Side-chain substitutions in a minibinder for a Bacillales BMC domain-containing protein

The binder covers a surface where a helix of the target lies beside a stretch of β-sheet, presenting a mixture of nonpolar and charged side chains. The target is a BMC domain-containing protein from Bacillales, and the binder is a helical minibinder of 85 residues.

Target sequence: MREALGMVETIGMTAAIRAADMMIKCAYIEVAGFEKSGAGYVTVLIKGSTASVQAALEIGEEEAGRTGQIIAVHAINNPYEGIRSLIPVDRMENEDEEL

Starting binder sequence: SFSQRDFDLVDALKKIVMPLLRAGDRKSARKEFLGFLKNAENAEFKEFYQVIRGSPSDKQMERIIKIYFHAYSSFKATFDAEQAN

In silico complex, binder last:
């Protein structure tokens, strides 16, 4: 069964970290990485089952409704096509903590 | 945006804070982390301080700290790749 991906685009790093914290606390997902755009927007990448990612994105949208700092949420159920380059790292997550 | 200096400072902070968390000393880890953000020259660090300084528990703060370092590791990987070009 393939993992679904989710993306939460936020205004700034603070909003991204708050969204990630809430999603991790309330759903069975992993943070796959973060990406910062040139405009200062930050995207949180999450992965997990389709149901877990959808639940996490609903939580992120609820958090955004309170603060107005989430730009977009997207679920990607077929990650093979245009987002393979956005899957950050599979190999080194636990070994890179000391960096 | 972040400079090499910003990444070096966060790396140094990580080397102080993560051992404290691994030892279970959440209070010291929180103190070191918040002190760094509060006194930083970079506006993004100060903005983060203002939002998280009132976190209700040391356990939530530990999770936030780990997420923060994960985010910086992701940004540093991109920054390092750009420097190698």
């Amino acid at each position: 069964m393939r993992e679904a991906l989710g993306m939460v685009e936020t205004i700034g790093m603070t909003a991204a970290i708050r969204a990630a914290d809430m999603m991790i606390k309330c759903a069975y997902i992993e943070v796959a990485g973060f990406e910062k755009s040139g405009a200062g927007y930050v995207t949180v990448l999450i992965k997990g089952s389709t149901a877990s990612v959808q639940a996490a994105l609903e939580i992120g949208e609820e958090e955004a409704g309170r603060t107005g700092q989430i730009i977009a949420v997207h679920a990607i159920n077929n990650p093979y096509e245009g987002i393979r380059s956005l899957i950050p790292v599979d190999r080194m997550e636990n070994e890179d903590e000391e960096l | 945006s972040f400079s090499q200096r910003d990444f070096d400072l966060v790396d140094a902070l990580k080397k102080i804070v993560m051992p404290l968390l691994r030892a279970g000393d959440r209070k010291s880890a929180r103190k070191e982390f918040l002190g760094f953000l509060k006194n930083a020259e970079n506006a993004e660090f100060k903005e983060f301080y203002q939002v998280i300084r009132g976190s209700p528990s040391d356990k939530q703060m530990e999770r936030i700290i780990k997420i923060y370092f994960h985010a910086y590791s992701s940004f540093k990987a991109t920054f390092d790749a750009e420097q190698a070009n």

Every structure and outcome here comes from computation, with no assay behind it. Each candidate carries one substitution in the template, meaning the best binder so far, and replaces it only if predicted to bind better.

1. Phe75Ser changes a residue in binder helix 4 whose ring rests against target Met13, Phe34, Glu35, Lys36 and Val42. Predicted binding worsens sharply, and the template keeps Phe75. The variant cannot be placed on the target with confidence, so its contacts are unknown. The ring spans the target's helix and sheet, and a small polar serine probably leaves that space unfilled.

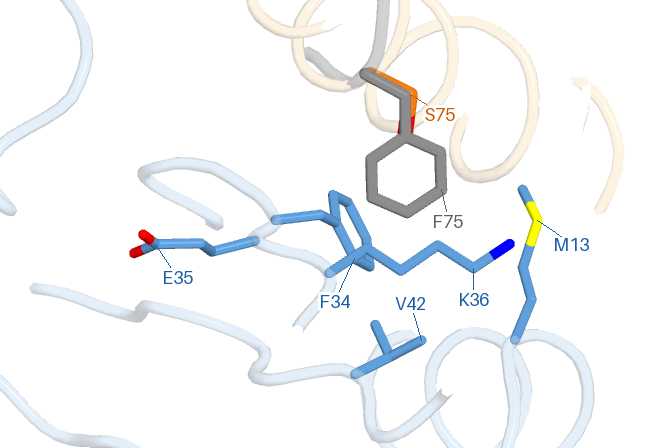
Phe75Ser laid onto the template's pose, with the old side chain in gray, the new one in orange, and target Met13, Phe34, Glu35, Lys36 and Val42 in blue. Only one of the repeated predictions is pictured each time, with dashes for its possible hydrogen bonds; the discussion ignores those that don't recur across predictions.

2. Val51Glu puts an acid in binder helix 3, where valine contacts target Thr14 and Arg18. Modelled in complex with the target, the variant seems no different as a binder, so Val51 stays. Glutamate retains the Thr14 contact and forms a salt bridge with Arg18, while binder Ser74 gains a hydrogen bond to the backbone of target Phe34. The cost of stripping water from the carboxylate may offset these additions.

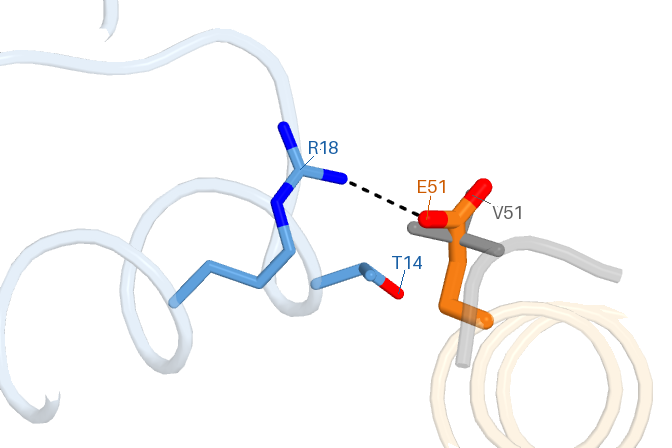
Val51Glu beside target Thr14 and Arg18.

3. His70Val replaces a helix 4 histidine that lies against Val31 and Phe34 of the target's sheet. Set against the template, this candidate is predicted to be a weaker binder and is dropped. No reliable bound arrangement emerges. Valine may be too short to reach the sheet, and its β-branched shape is also less suited to a helix.

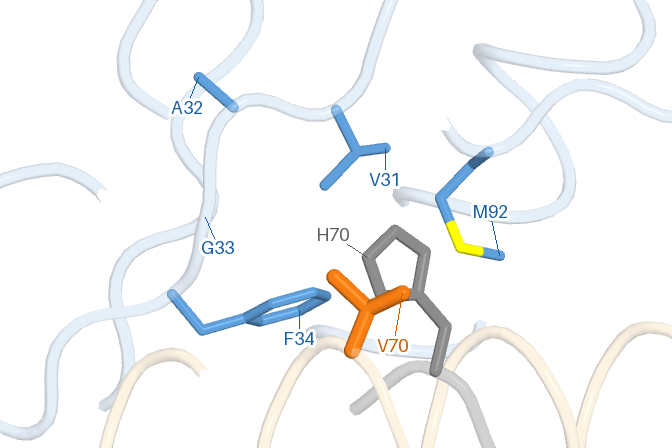
His70Val with target Val31, Ala32, Gly33, Phe34 and Met92.

4. Ile64Arg introduces a positive charge in helix 4, where isoleucine leans on target Asp21. In summary, the prediction is a setback, and Ile64 remains. The variant's placement is uncertain. Although arginine could in principle pair with aspartate, this position may have room only for a more compact side chain.

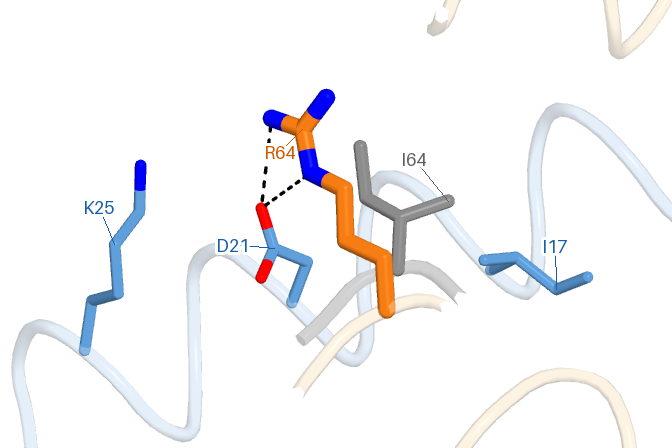
Ile64Arg near target Ile17, Asp21 and Lys25.

5. Thr78Gln lengthens a helix 4 residue that has no consistent contact with the target. After this substitution, the binder is expected to gain affinity, and Gln78 enters the template. The glutamine hydrogen-bonds to the backbone of target Lys36, and binder Ser74 gains a bond to the backbone of target Phe34. The longer side chain probably reaches strand backbone groups that threonine cannot.

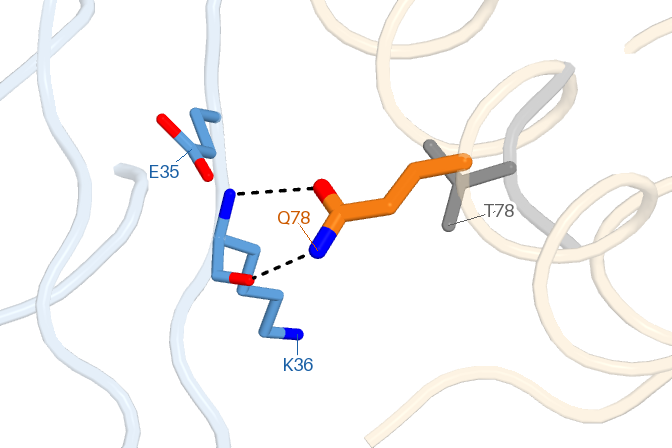
Thr78Gln alongside target Glu35 and Lys36.

6. Ser1Lys alters the binder's first residue, which sits in a loop and only grazes target Lys36. The computed effect on binding is detrimental, so Ser1 is retained. The new lysine makes the same marginal contact, leaving the contacts no help in explaining the result. Repulsion between the two lysines is one possibility.

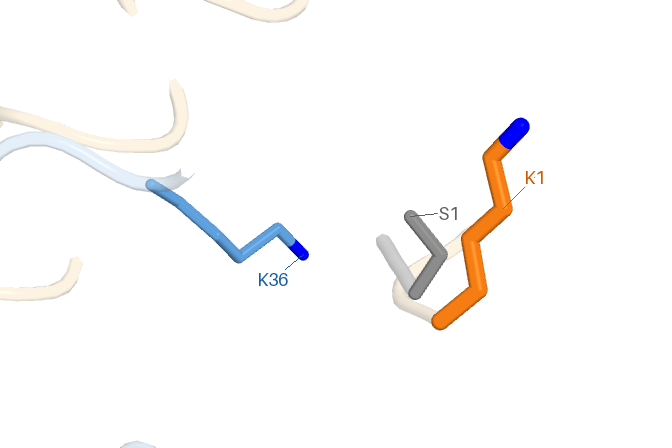
Ser1Lys with target Lys36.

7. Tyr68Phe removes the hydroxyl from a helix 4 ring that sits on target Met13 and Ile17. Predicted binding improves, and Phe68 is carried forward. The ring keeps both partners, and binder Phe48 now also reaches target Met13. This nonpolar patch probably suits a plain aromatic ring better than one bearing a hydroxyl, which needs water or another hydrogen-bond partner.

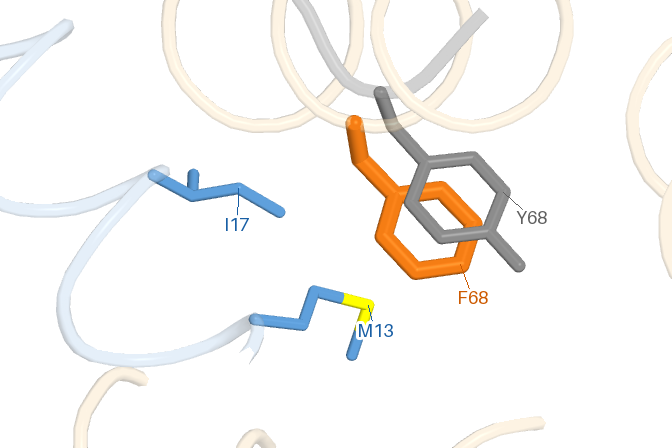
Tyr68Phe against target Met13 and Ile17.

8. Arg63Lys exchanges one basic residue for another in helix 4. The arginine forms a salt bridge with target Asp21 and lies along target Ile24 and Lys25, close to the latter's positive charge. In the modelled complex the variant appears a much weaker binder, and Arg63 stays. No dependable pose is found. Charge alone seems insufficient, and the reach and hydrogen-bonding geometry of arginine's flat guanidinium group are probably needed.

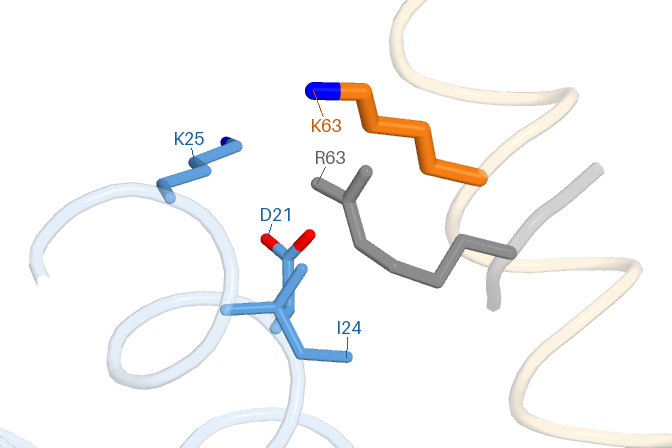
Arg63Lys with target Asp21, Ile24 and Lys25.

9. Glu44Arg reverses the charge of a helix 3 residue that, in the template, forms a salt bridge with target Lys36. Compared with the template, the candidate is predicted to bind far more weakly and is set aside. Arginine finds no stable contact with the target. The likely cause is the loss of the ion pair, perhaps compounded by repulsion from Lys36.

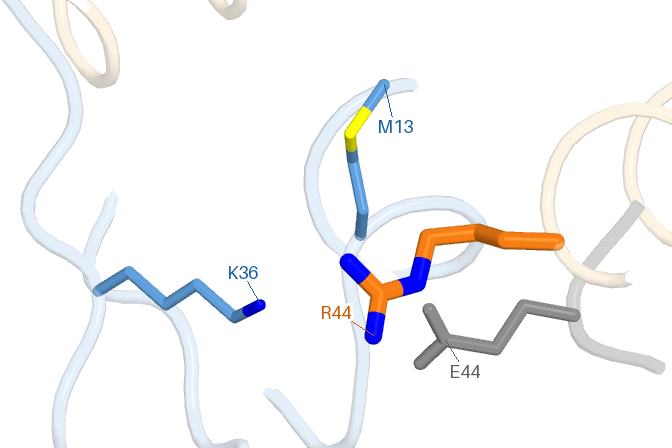
Glu44Arg near target Met13 and Lys36.

10. Gln78Trp puts a large aromatic group where glutamine rests on target Lys36 and hydrogen-bonds to its backbone. The computed result is a large setback, so the template keeps Gln78. The complex is too uncertain for contacts to be read. Tryptophan lacks the amide and may crowd the strand. Together with the threonine comparison, this suggests a preference for a long, slender, polar side chain.

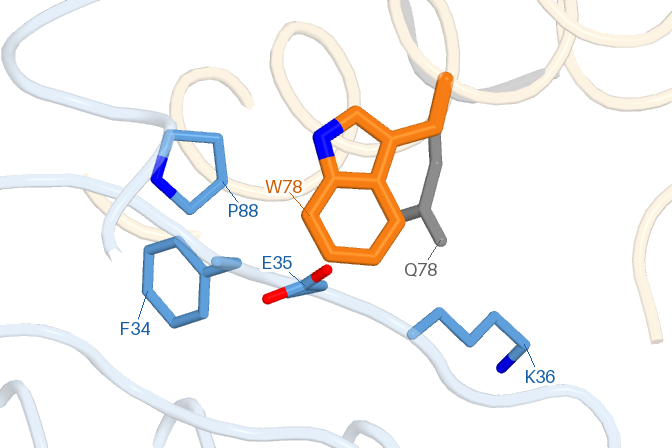
Gln78Trp laid onto the template's pose, with target Phe34, Glu35, Lys36 and Pro88.

11. Phe68Ser removes the helix 4 ring that covers target Met13 and Ile17. The binder is expected to lose affinity, and Phe68 remains. Serine only brushes Ile17, and binder Ser74 loses its hydrogen bond to the backbone of target Phe34. Phenylalanine thus ranks above both tyrosine and serine, plausibly because it supplies nonpolar bulk without a hydroxyl.

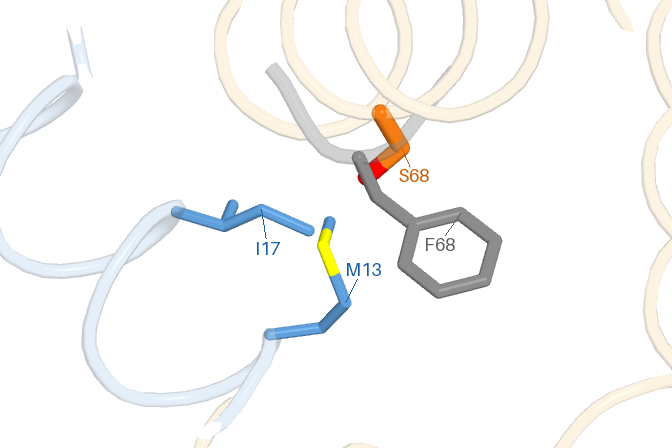
Phe68Ser beside target Met13 and Ile17.

12. Glu47Lys reverses a charge in helix 3, at a residue making only glancing contact with target Thr14. The predicted effect is unfavorable, and Glu47 is kept. Lysine lightly touches target Thr14 and Gln69, a difference that does little to explain the outcome. Longer-range electrostatics may be involved.

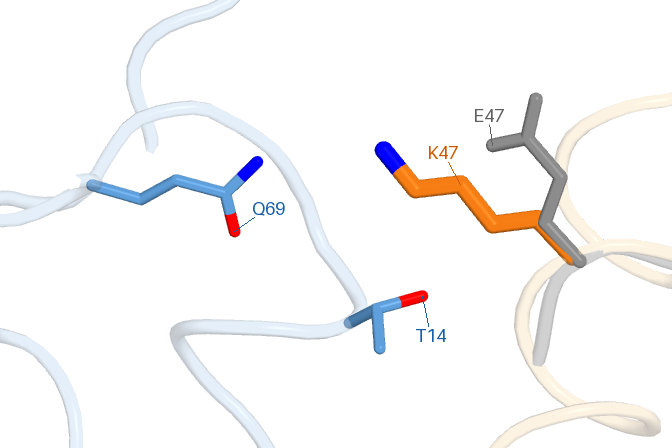
Glu47Lys with target Thr14 and Gln69, the template laid onto the variant's pose.

13. Ile67Val shortens a helix 4 side chain nestled among target Ile17, Ala20, Asp21, Ile24 and Phe34. Modelled binding worsens greatly, so Ile67 stays. Valine still meets Ile17 and Phe34 but no longer reaches Ala20, Asp21 or Ile24. The fit between the target's helix and sheet appears close enough that even one missing carbon is costly.

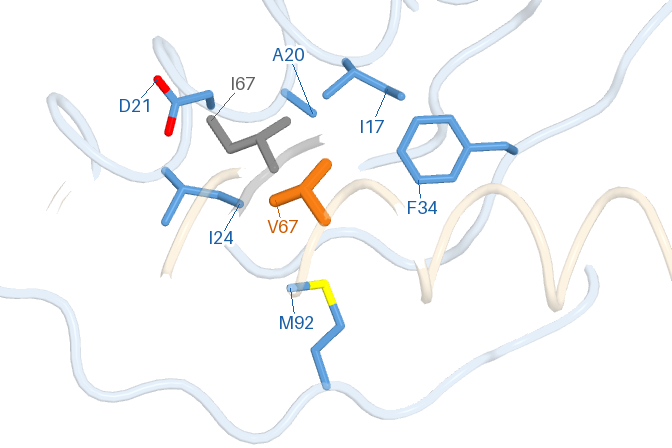
Ile67Val among target Ile17, Ala20, Asp21, Ile24, Phe34 and Met92.

14. Gln60Asp places an acid in helix 4, where glutamine hydrogen-bonds to target Asp21. Modelled with the target, the variant seems a stronger binder, and Asp60 joins the template. The hydrogen bond is gone, and aspartate just grazes target Lys25, so direct contacts do not account for the gain. A negative charge may be useful near the closely spaced positive charges of target Lys25 and binder Arg63.

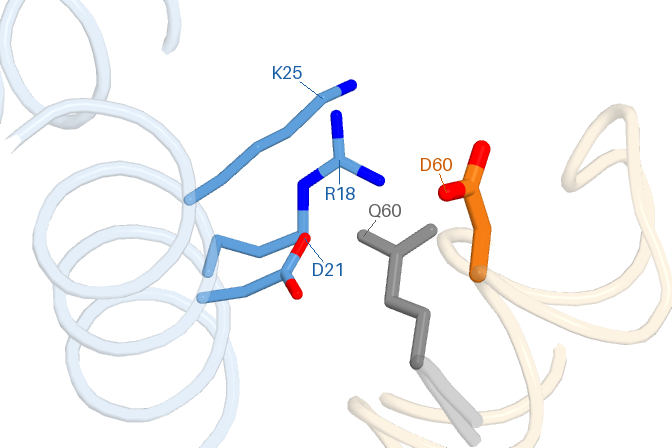
Gln60Asp with target Arg18, Asp21 and Lys25.

15. Asp60Ile trades that aspartate, with its light touch on target Lys25, for a branched hydrocarbon. Against the template, this candidate is predicted to be a far weaker binder, and Asp60 is retained. Isoleucine has no lasting target contact. Binder Arg63 loses contact with target Lys25, and binder Gln78 with target Glu35, although binder Phe2 picks up target Lys36. Both uncharged residues rank below aspartate, which fits an electrostatic role here.

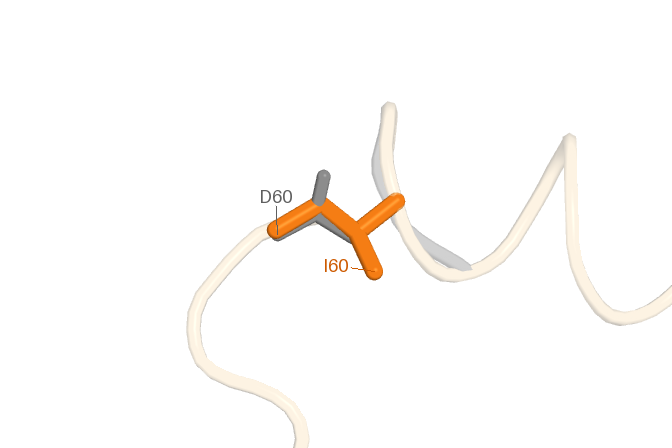
Asp60Ile, the template laid onto the variant's pose, with no target residue near enough to draw.

16. Ser74Asn enlarges a helix 4 residue that touches target Phe34 and hydrogen-bonds to its backbone. The prediction amounts to a neutral change, so Ser74 stays. Asparagine preserves both interactions, and binder Arg63 makes a contact with target Ile24 that the current template lacks. Either small polar side chain appears able to serve the strand backbone.

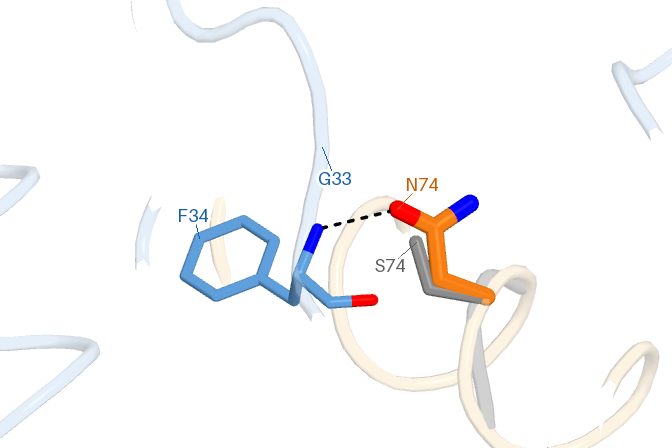
Ser74Asn beside target Gly33 and Phe34, the template laid onto the variant's pose.

17. Phe48Gly deletes a helix 3 side chain that covers target Met13, Thr14 and Ile17. A large loss of affinity is expected, and the template keeps Phe48. Glycine scarcely reaches Thr14, and binder Ile67 loses contact with target Phe34. Binder Phe2, Arg63 and Tyr72 gain contacts with target Lys36, Ile24 and Met13, respectively. These apparently cannot replace the ring, and glycine may also loosen the helix.

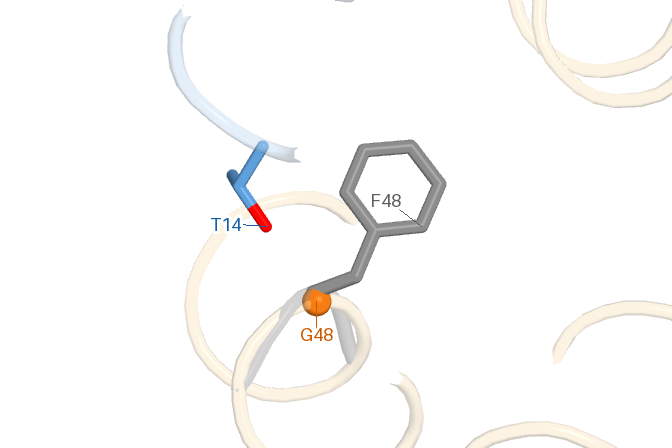
Phe48Gly with target Thr14, the template laid onto the variant's pose.

18. Gln50Glu adds a negative charge at a helix 3 position with no persistent target contact. The computed effect on binding is neutral, and Gln50 remains. Glutamate likewise stays clear of the target. The position probably faces solvent, where an amide and an acid of similar size are both tolerated.

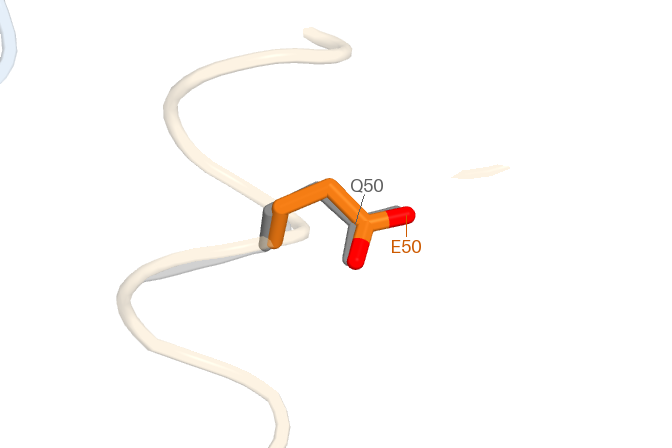
Gln50Glu, with no target residue close enough to be shown.

19. Tyr72Leu changes a helix 4 residue that contacts target Met13 in the starting design but has no regular target partner in the current template. Predicted binding improves, and Leu72 is carried forward. Leucine makes faint contact with Met13, and binder Arg63 regains its contact with target Ile24. These small changes explain the gain only in part. A smaller, helix-favoring side chain may let helix 4 settle better against the target.

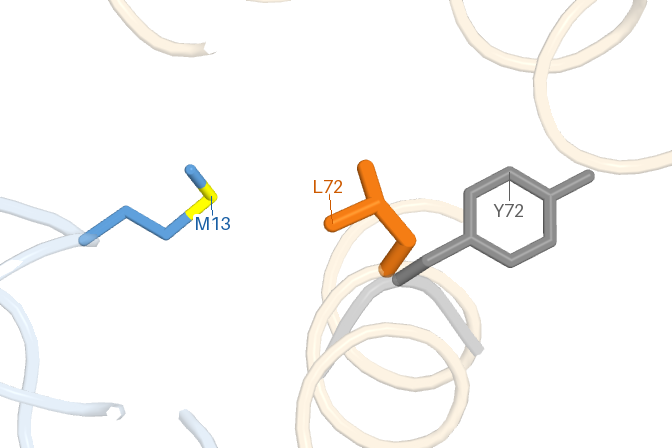
Tyr72Leu near target Met13.

The best design overall is candidate 19, which combines Gln60Asp, Tyr68Phe, Tyr72Leu and Thr78Gln. It is predicted to bind far better than the starting design, and its interface is modelled with confidence.

Final binder sequence: SFSQRDFDLVDALKKIVMPLLRAGDRKSARKEFLGFLKNAENAEFKEFYQVIRGSPSDKDMERIIKIFFHALSSFKAQFDAEQAN

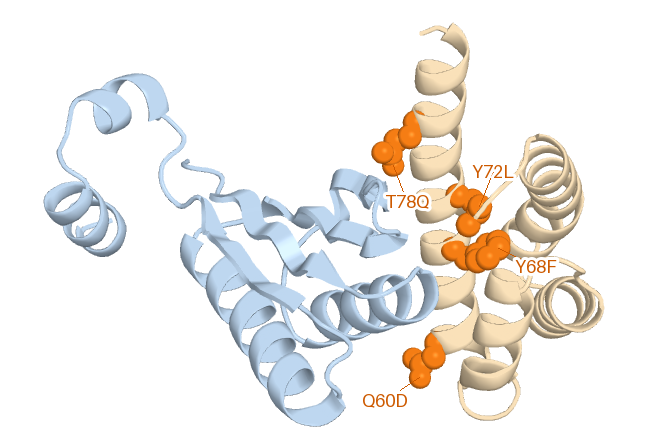
The whole final complex, with the target in pale blue, the binder in pale orange and the side chains that differ from the start as orange spheres.

The predictions favor a binder that fills the nonpolar surface around target Met13, Ile17 and Phe34. Binder Phe48, Ile67 and Phe75 carry this core, and the smaller replacement tried at each is heavily penalized. Around them, the binder does better with phenylalanine than tyrosine or serine at 68, leucine than tyrosine at 72, histidine than valine at 70, and isoleucine than arginine at 64.

At the rim, the favored pairings are binder Arg63 with target Asp21, binder Glu44 with target Lys36 and, more loosely, binder Asp60 near target Lys25. The target's strand backbone is best served by glutamine at binder position 78 and by serine or asparagine at 74. Glutamate at binder position 50 or 51 is tolerated without predicted benefit.

The predictions argue against new positive charges at binder positions 1, 44, 47 and 64, and against tryptophan at 78 or isoleucine at 60. They also argue against assuming that a conservative substitution is safe, since Ile67Val and Arg63Lys both bring large computed losses.